# Fitting a minibinder to an FkbM methyltransferase domain

The site on this FkbM methyltransferase domain-containing protein, from Cyclobacteriaceae, posed a problem of mixed chemistry. A binder had to cover the target's exposed hydrocarbon and aromatic side chains while accommodating the histidines and charged groups around them.

Target sequence: MLHLLKPYFYRRFKTSFSKSGEDIQLWQLLKKSHGTYVDVGGHHPIFSSNSYYFYIRGWRGIVVEPNPAFEILHKRIRPNDFFFSGGMAGQEGEMEYFMLDSDERNSFLEKHLENSDLNNRITSKKSISVRTLSQICSQFLGNDPSIDFMTIDVEGMEKEVLVGNDWSKFRPKYILLESHLPIEQELNGELSDIMADRKYHLIGKTLQGHYLGTLWFRANEVHF

Starting binder, 63 residues: MEPKTFKELVKEIVKILREELEKRGGKPSSSLKQIARYLKEELKERGYDESEYEELFREILGN

Predicted complex (target, then binder):
Amino acid sequence: MLHLLKPYFYRRFKTSFSKSGEDIQLWQLLKKSHGTYVDVGGHHPIFSSNSYYFYIRGWRGIVVEPNPAFEILHKRIRPNDFFFSGGMAGQEGEMEYFMLDSDERNSFLEKHLENSDLNNRITSKKSISVRTLSQICSQFLGNDPSIDFMTIDVEGMEKEVLVGNDWSKFRPKYILLESHLPIEQELNGELSDIMADRKYHLIGKTLQGHYLGTLWFRANEVHF
Amino acid sequence: MEPKTFKELVKEIVKILREELEKRGGKPSSSLKQIARYLKEELKERGYDESEYEELFREILGN
Repeated sequence: MLHLLKPYFYRRFKTSFSKSGEDIQLWQLLKKSHGTYVDVGGHHPIFSSNSYYFYIRGWRGIVVEPNPAFEILHKRIRPNDFFFSGGMAGQEGEMEYFMLDSDERNSFLEKHLENSDLNNRITSKKSISVRTLSQICSQFLGNDPSIDFMTIDVEGMEKEVLVGNDWSKFRPKYILLESHLPIEQELNGELSDIMADRKYHLIGKTLQGHYLGTLWFRANEVHF
Repeated sequence: MEPKTFKELVKEIVKILREELEKRGGKPSSSLKQIARYLKEELKERGYDESEYEELFREILGN
């Protein structure tokens, strides 16, 4: 009997789209048939996405991606999301976006690229529209400010993204932030301090390799 | 929305690439090149035979 059900079980459990299973973990934590996400630095709409797992299960949300190459894929594959082709910062404007021969390390921060081998690989610079999280959330969420999770992977602009939100109004239950530091440093680091000031607490870190990974925060008002 | 297999997702992406290339008279934008390059790498990393789409990759990436 059970071996006849194996294809059924594999179909139900076999697909994570995130880099390290974050989507499956979020699903287990949230246990909801539908909900709302905010995906800042969404990149590809399917591959290495923390939100695609939810999209195909009827969730919808906001996706923000400064690399314009992925706009058409997002609009064609994920038409029910609100897609902003641009960046997130502490205030509205334009910023220089530095592009490489590989799009995995594109950044608004020339300093970030100069401190690595990536600087030799810059192929172009492009002026990109930027807005604040509070502006985008106000536009999309309207009178229903509920957000189940937010994920931010913006290659060193995490602090600026966080500063741009109205935390009295737009409060995700879970926040996932890209991390490049040892866990010991993150426990006492700037990101943890910023999140603690906003009444979130660190609940863990998932790894992609060495120190690269994702920090997990939960809003202090969320109960089990 | 119904779950799709990896091959079904790739076919959907390939269809989008072909349609967008046609709209541009066969002259790929830098955006199409980036999407095609990413897809080619994703196929390789997952161990899938990319030769099925070799003609498309040649048209967009120029090799």

The binder's first helix lay across the target's I46, F47 and a helical face bearing L73, R76 and I77. Its second helix ran from the target's A69 toward H43, H44 and F47. All structures and effects on binding described here came from computation, not experiment.

## The target's helical face and F47 loop

With E19->A, I35->L and L39->V introduced, the prediction was much looser binding. In the starting design, binder E19 formed a salt bridge with target R76, I35 rested on target A69 and L73, and L39 grazed target F47. Alanine cannot keep that bridge, but the variant had no reliable pose to examine.

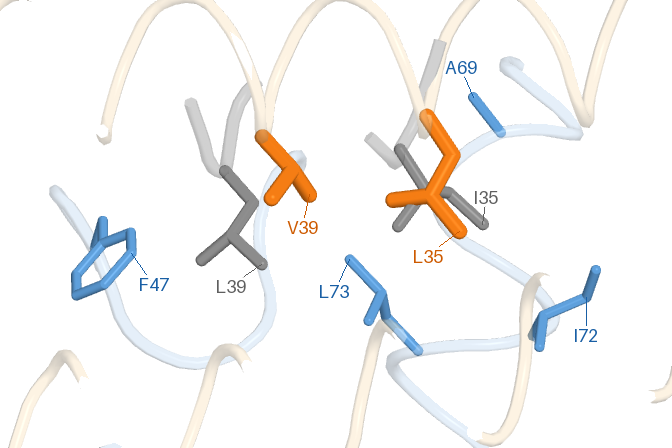
I35->L and L39->V near target F47, A69, I72 and L73, with old side chains gray, new ones orange and target residues blue. In every panel, a dashed line is a polar contact in that particular model; the text counts only contacts that most of the models share.

I35->L alone: predicted binding improved over the start. Leucine kept target A69 and L73 and also reached F70, while binder I13 picked up target I46. Branching farther from the backbone probably suited this hydrophobic patch. This became the working design, and it suggested that the earlier loss involved E19->A or L39->V.

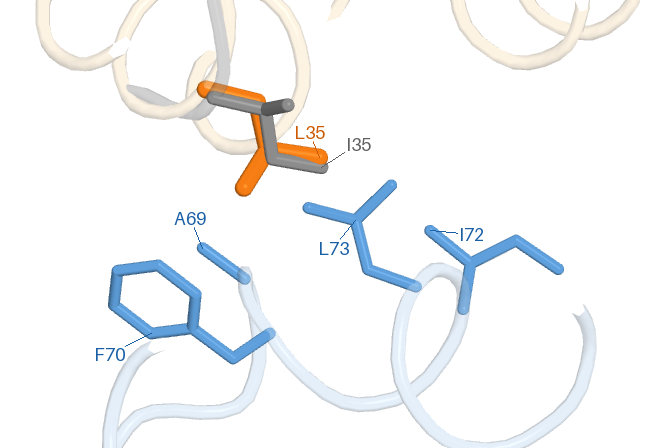
I35->L with target A69, F70, I72 and L73.

Carrying F6->V, L9->I and Y38->E, the binder was expected to attach less firmly. In the first helix, V6 lost target F47, although I9 added target F17. In the second, E38 kept target F70 but gave up tyrosine's contacts with H43, H44 and F47. Reduced cover over F47 may have contributed.

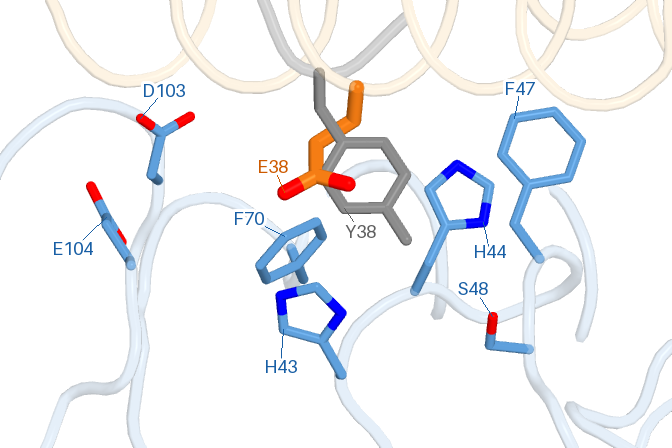
Y38->E with target H43, H44, F47, F70 and E104 among the residues drawn.

Under F6->M, E19->R and L35->A, the modelled interaction was disfavoured. Binder M6 still reached target F47 and added F17. However, R19 replaced a salt bridge with a like charge beside target R76, and A35 lost target F70 and only brushed A69 and L73. Repulsion and thinner packing were both plausible costs.

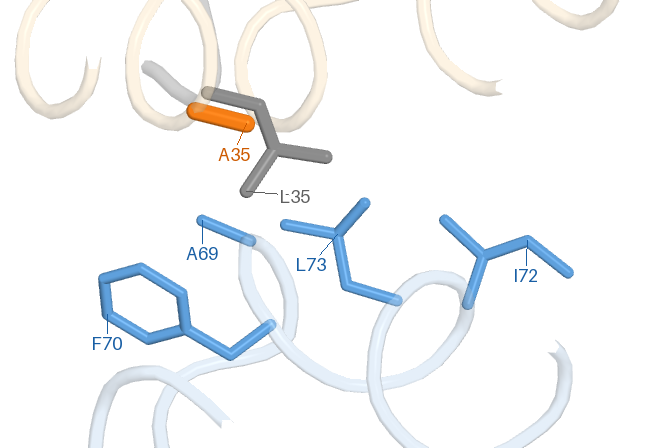
L35->A with target A69, F70, I72 and L73.

Introducing I16->M, L35->I and E42->Q gave far looser predicted binding, with no dependable pose. Binder I16 had nestled against target L73, R76 and I77, and E42 against target F47. The variant also undid the favourable leucine at 35, so the methionine and glutamine could not be judged separately.

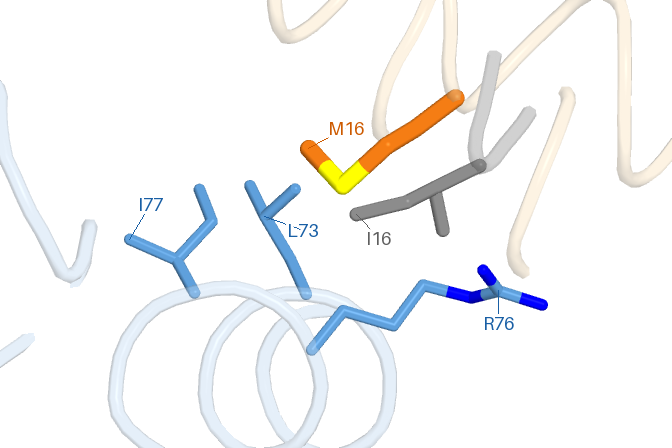
I16->M with target L73, R76 and I77.

L9->F, E20->R and R46->E: computed binding deteriorated sharply, and the binder could not be placed with confidence. Binder L9 had touched target I46 and Y52, E20 had paired with target R76, and R46 had skimmed target F47. A bulky ring or a reversed charge beside R76 might have been responsible.

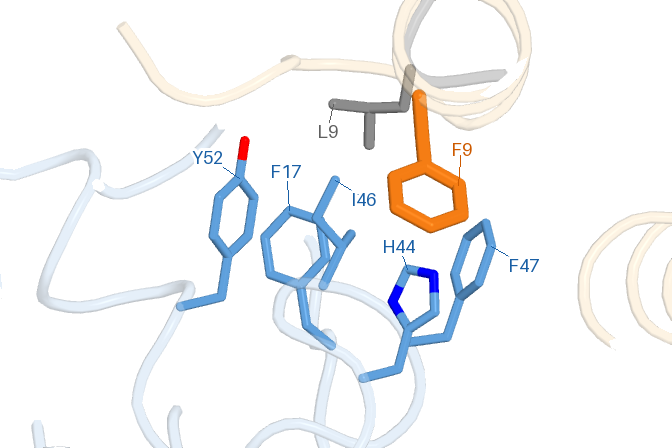
L9->F laid onto the earlier pose, with target F17, H44, I46, F47 and Y52.

## The target's histidines and neighbouring loops

Carrying S31->L, Y38->N and E42->M, the binder was predicted to hold less firmly. Binder L31 extended serine's contact with target A69 to P68 and I72, and M42 stayed on target F47. Binder N38 left target H43, H44 and F47, keeping only F70. The added hydrophobic contact apparently did not offset the other changes.

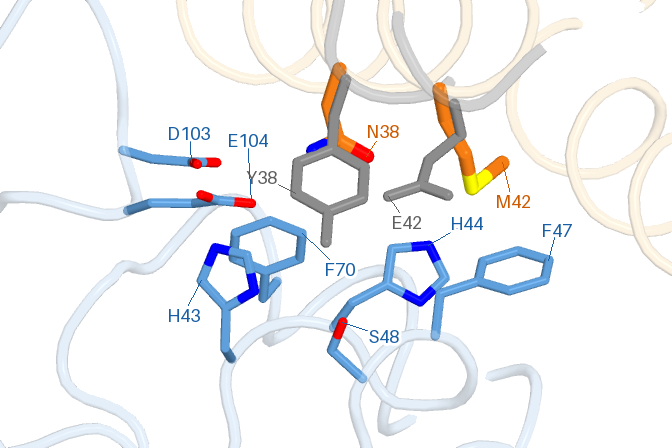
Y38->N and E42->M with nearby target residues, including H43, H44, F47 and F70.

Under M1->L, I13->T and Y38->S, the computed interaction was strongly disfavoured. Binder M1 had lain on target I56, I13 on target I46 and F47, and Y38 against the target's histidines, F47 and F70. Shrinking both 13 and 38 may have removed too much packing, but no credible pose emerged to show it.

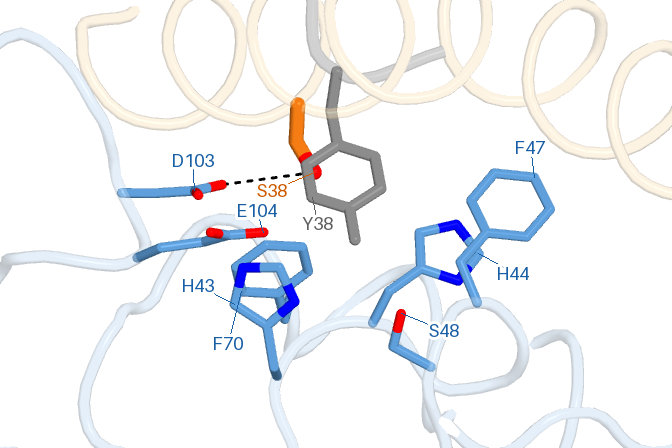
Y38->S with nearby target residues, including H43, H44, F47 and F70.

When L9->A, Y38->N and E41->R were introduced, predicted binding tightened. The pose shifted, with binder A9 keeping target I46 and exchanging Y52 for F47, while N38 again touched only target F70. Binder E41 had made no lasting contact, but R41 formed salt bridges with target D103 and E104 and a hydrogen bond to the S102 backbone.

A positive charge facing this acidic loop was an appealing explanation, although no variant isolated it. Tyrosine at 38 was evidently dispensable in this setting. All three mutations entered the working design.

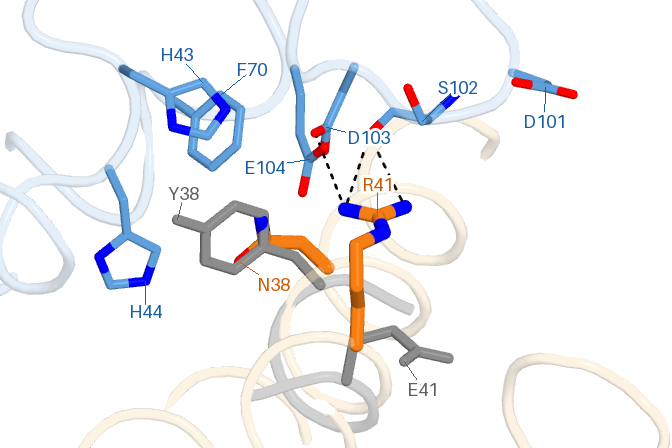
Y38->N and E41->R with target H43, H44, F70 and D101 through E104.

## Around the target's L73 and I77

E8->L, V10->M and I16->E: predicted binding fell far below the working design, leaving no trustworthy pose. Binder E8 had lacked a stable contact, and V10 had only grazed target F47. The likeliest problem was placing a charge where I16 had covered target L73 and I77.

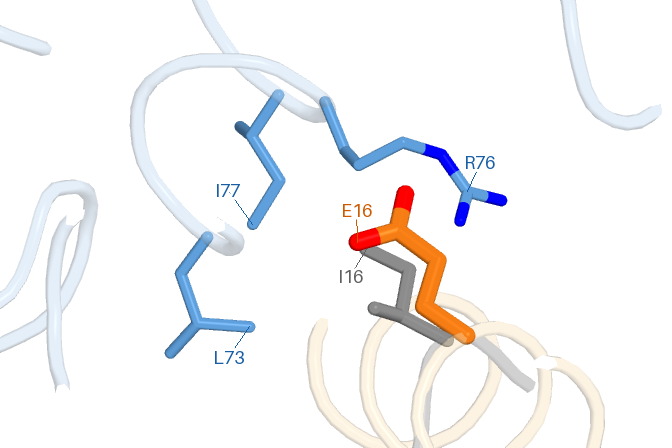
I16->E laid onto the earlier pose, with target L73, R76 and I77.

Carrying only I16->Q, the binder was expected to attach far less firmly. It again had no reliable pose, and here the loss belonged to one position. Even a neutral amide seemed a poor substitute for isoleucine against target L73, R76 and I77.

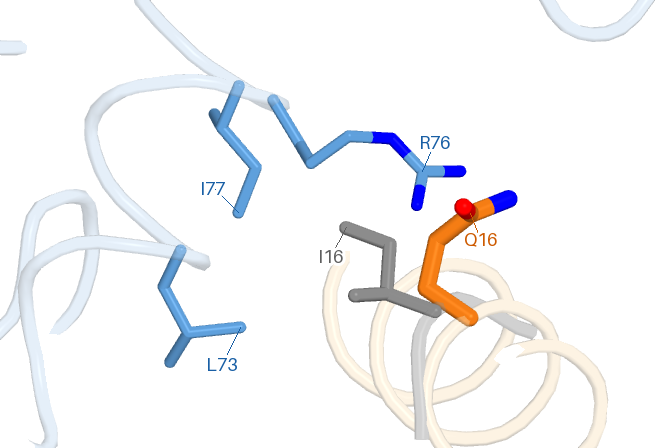
I16->Q laid onto the earlier pose, with target L73, R76 and I77.

Under I16->E, R37->K and R46->M, the modelled interaction was heavily disfavoured, with the placement unresolved. Binder R37 and R46 had made only glancing contacts with target D101 and F47, respectively. That pointed again to position 16, where glutamate's potential to pair with target R76 apparently could not replace hydrophobic packing.

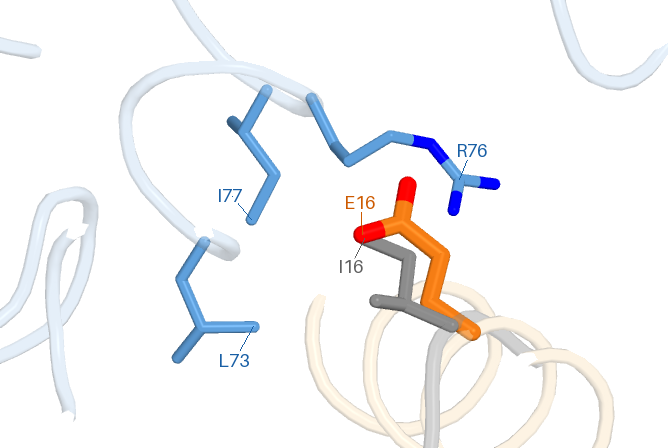
I16->E on the earlier design's pose, beside target L73, R76 and I77.

## Along the binder's N-terminus and helices

Introducing P3->A, E12->L and I13->T brought tighter predicted binding. Binder P3 had made no steady contact, whereas A3 hydrogen-bonded through its backbone to target Y52. Binder L12 settled onto target I77, which glutamate had hardly reached. Binder T13 traded isoleucine's packing on target H44 and F47 for a hydrogen bond to H44 and contact with L73.

Binder V10 and L39 now also rested on target F47, while M1 and T5 left target F17. All three mutations were carried forward and shared the credit. I13->T had appeared in a much poorer variant earlier, so its value may have depended on its surroundings.

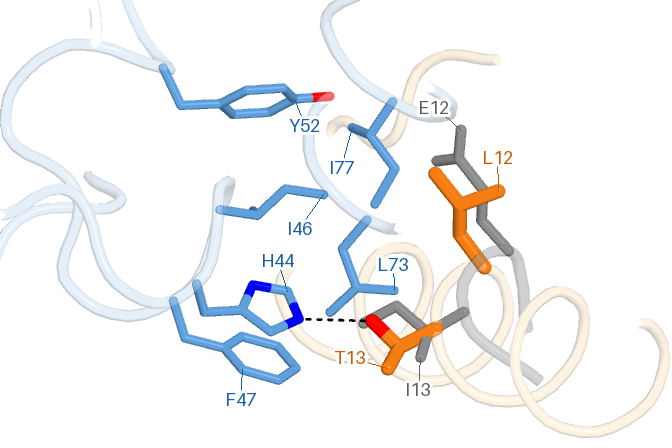
I13->T and E12->L with target H44, I46, F47, Y52, L73 and I77.

K4->E: predicted binding held about steady, and the working design kept lysine. Binder K4's backbone hydrogen bond to target T15 gave way to faint contacts with T15 and F17, suggesting that neither the bond nor the charge was critical.

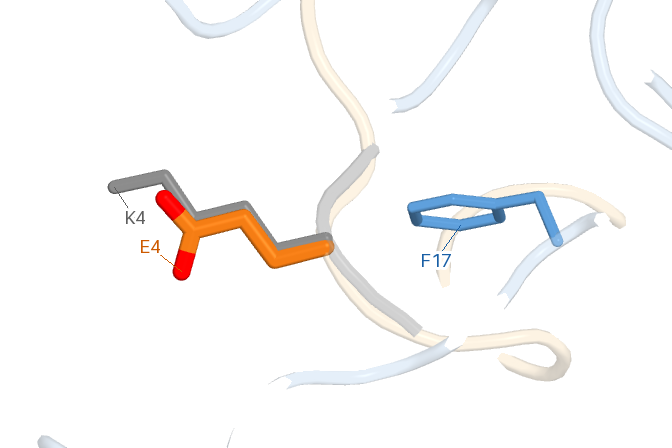
K4->E beside target F17.

Carrying M1->F, I16->F and R46->Y, the binder was modelled as attaching much less firmly. Binder F1 lost methionine's contact with target R76, and Y46 lost arginine's hydrogen bond to target S48. Binder F16 kept target L73 and R76 but exchanged I77 for I72, while T13 came off L73. The ring may have fitted poorly despite being hydrophobic, though the other losses clouded that reading.

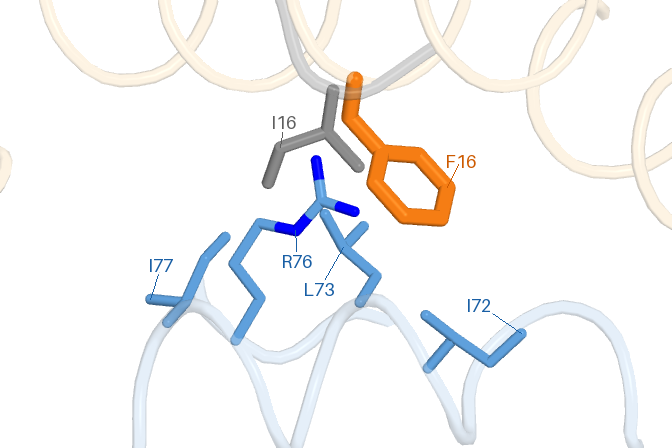
I16->F with target I72, L73, R76 and I77.

Under A9->E, K23->E and L35->R, the predicted interaction was severely disfavoured, and no convincing pose remained. Binder E23 could have relieved a like-charge approach to target R76. However, the other mutations put charges where A9 had met target I46 and F47 and where L35 had met A69, F70 and L73, which probably cost more.

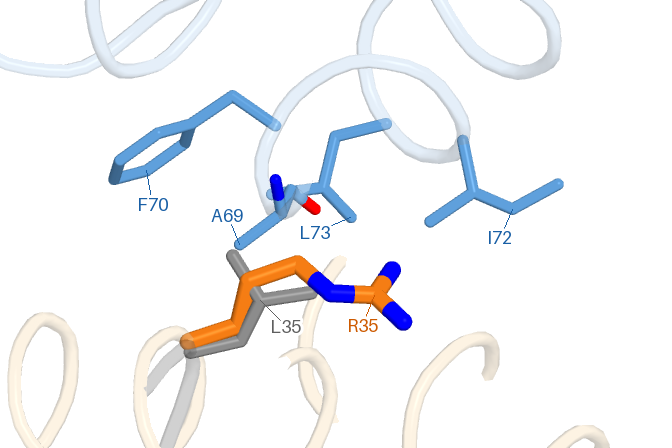
L35->R laid onto the earlier pose, with target A69, F70, I72 and L73.

## What the target wanted from a binder

The best design combined P3->A, L9->A, E12->L, I13->T, I35->L, Y38->N and E41->R. Its interface was confidently modelled, and its predicted binding was far better than the start's.

Final binder: MEAKTFKEAVKLTVKILREELEKRGGKPSSSLKQLARNLKRELKERGYDESEYEELFREILGN

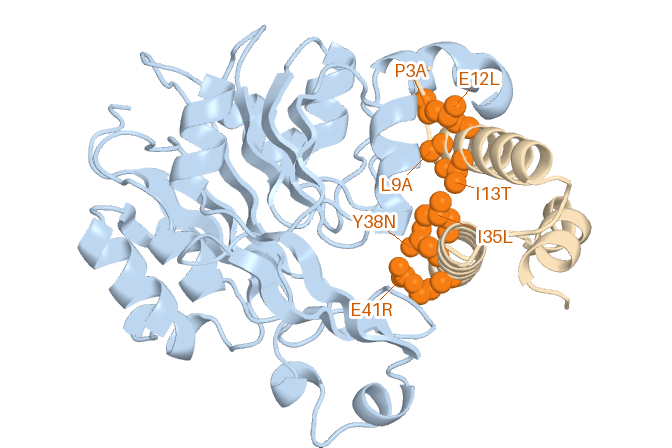
The final complex, with the target pale blue, the binder pale orange and side chains that differ from the start as orange spheres.

The predictions favoured branched aliphatic side chains on the target's helical face. The firmest evidence was for isoleucine at binder 16, against L73, R76 and I77, and leucine at 35, against A69, F70 and L73. Binder L12 extended that cover over I77, while F6, A9, V10, L39 and E42 surrounded target F47.

The favoured polar arrangement, supported only by combined mutations, placed binder E19 and E20 opposite target R76, R41 opposite target E104, and T13 within hydrogen-bonding reach of target H44. Binder 38 could be as small as asparagine in that setting, and position 4 tolerated either charge.

The predictions argued most clearly against a polar residue at binder 16, and no other replacement there appeared in a better variant. More tentatively, they discouraged shrinking or charging 35, placing a ring or an acid at 9, and removing or reversing the acidic groups that faced target R76.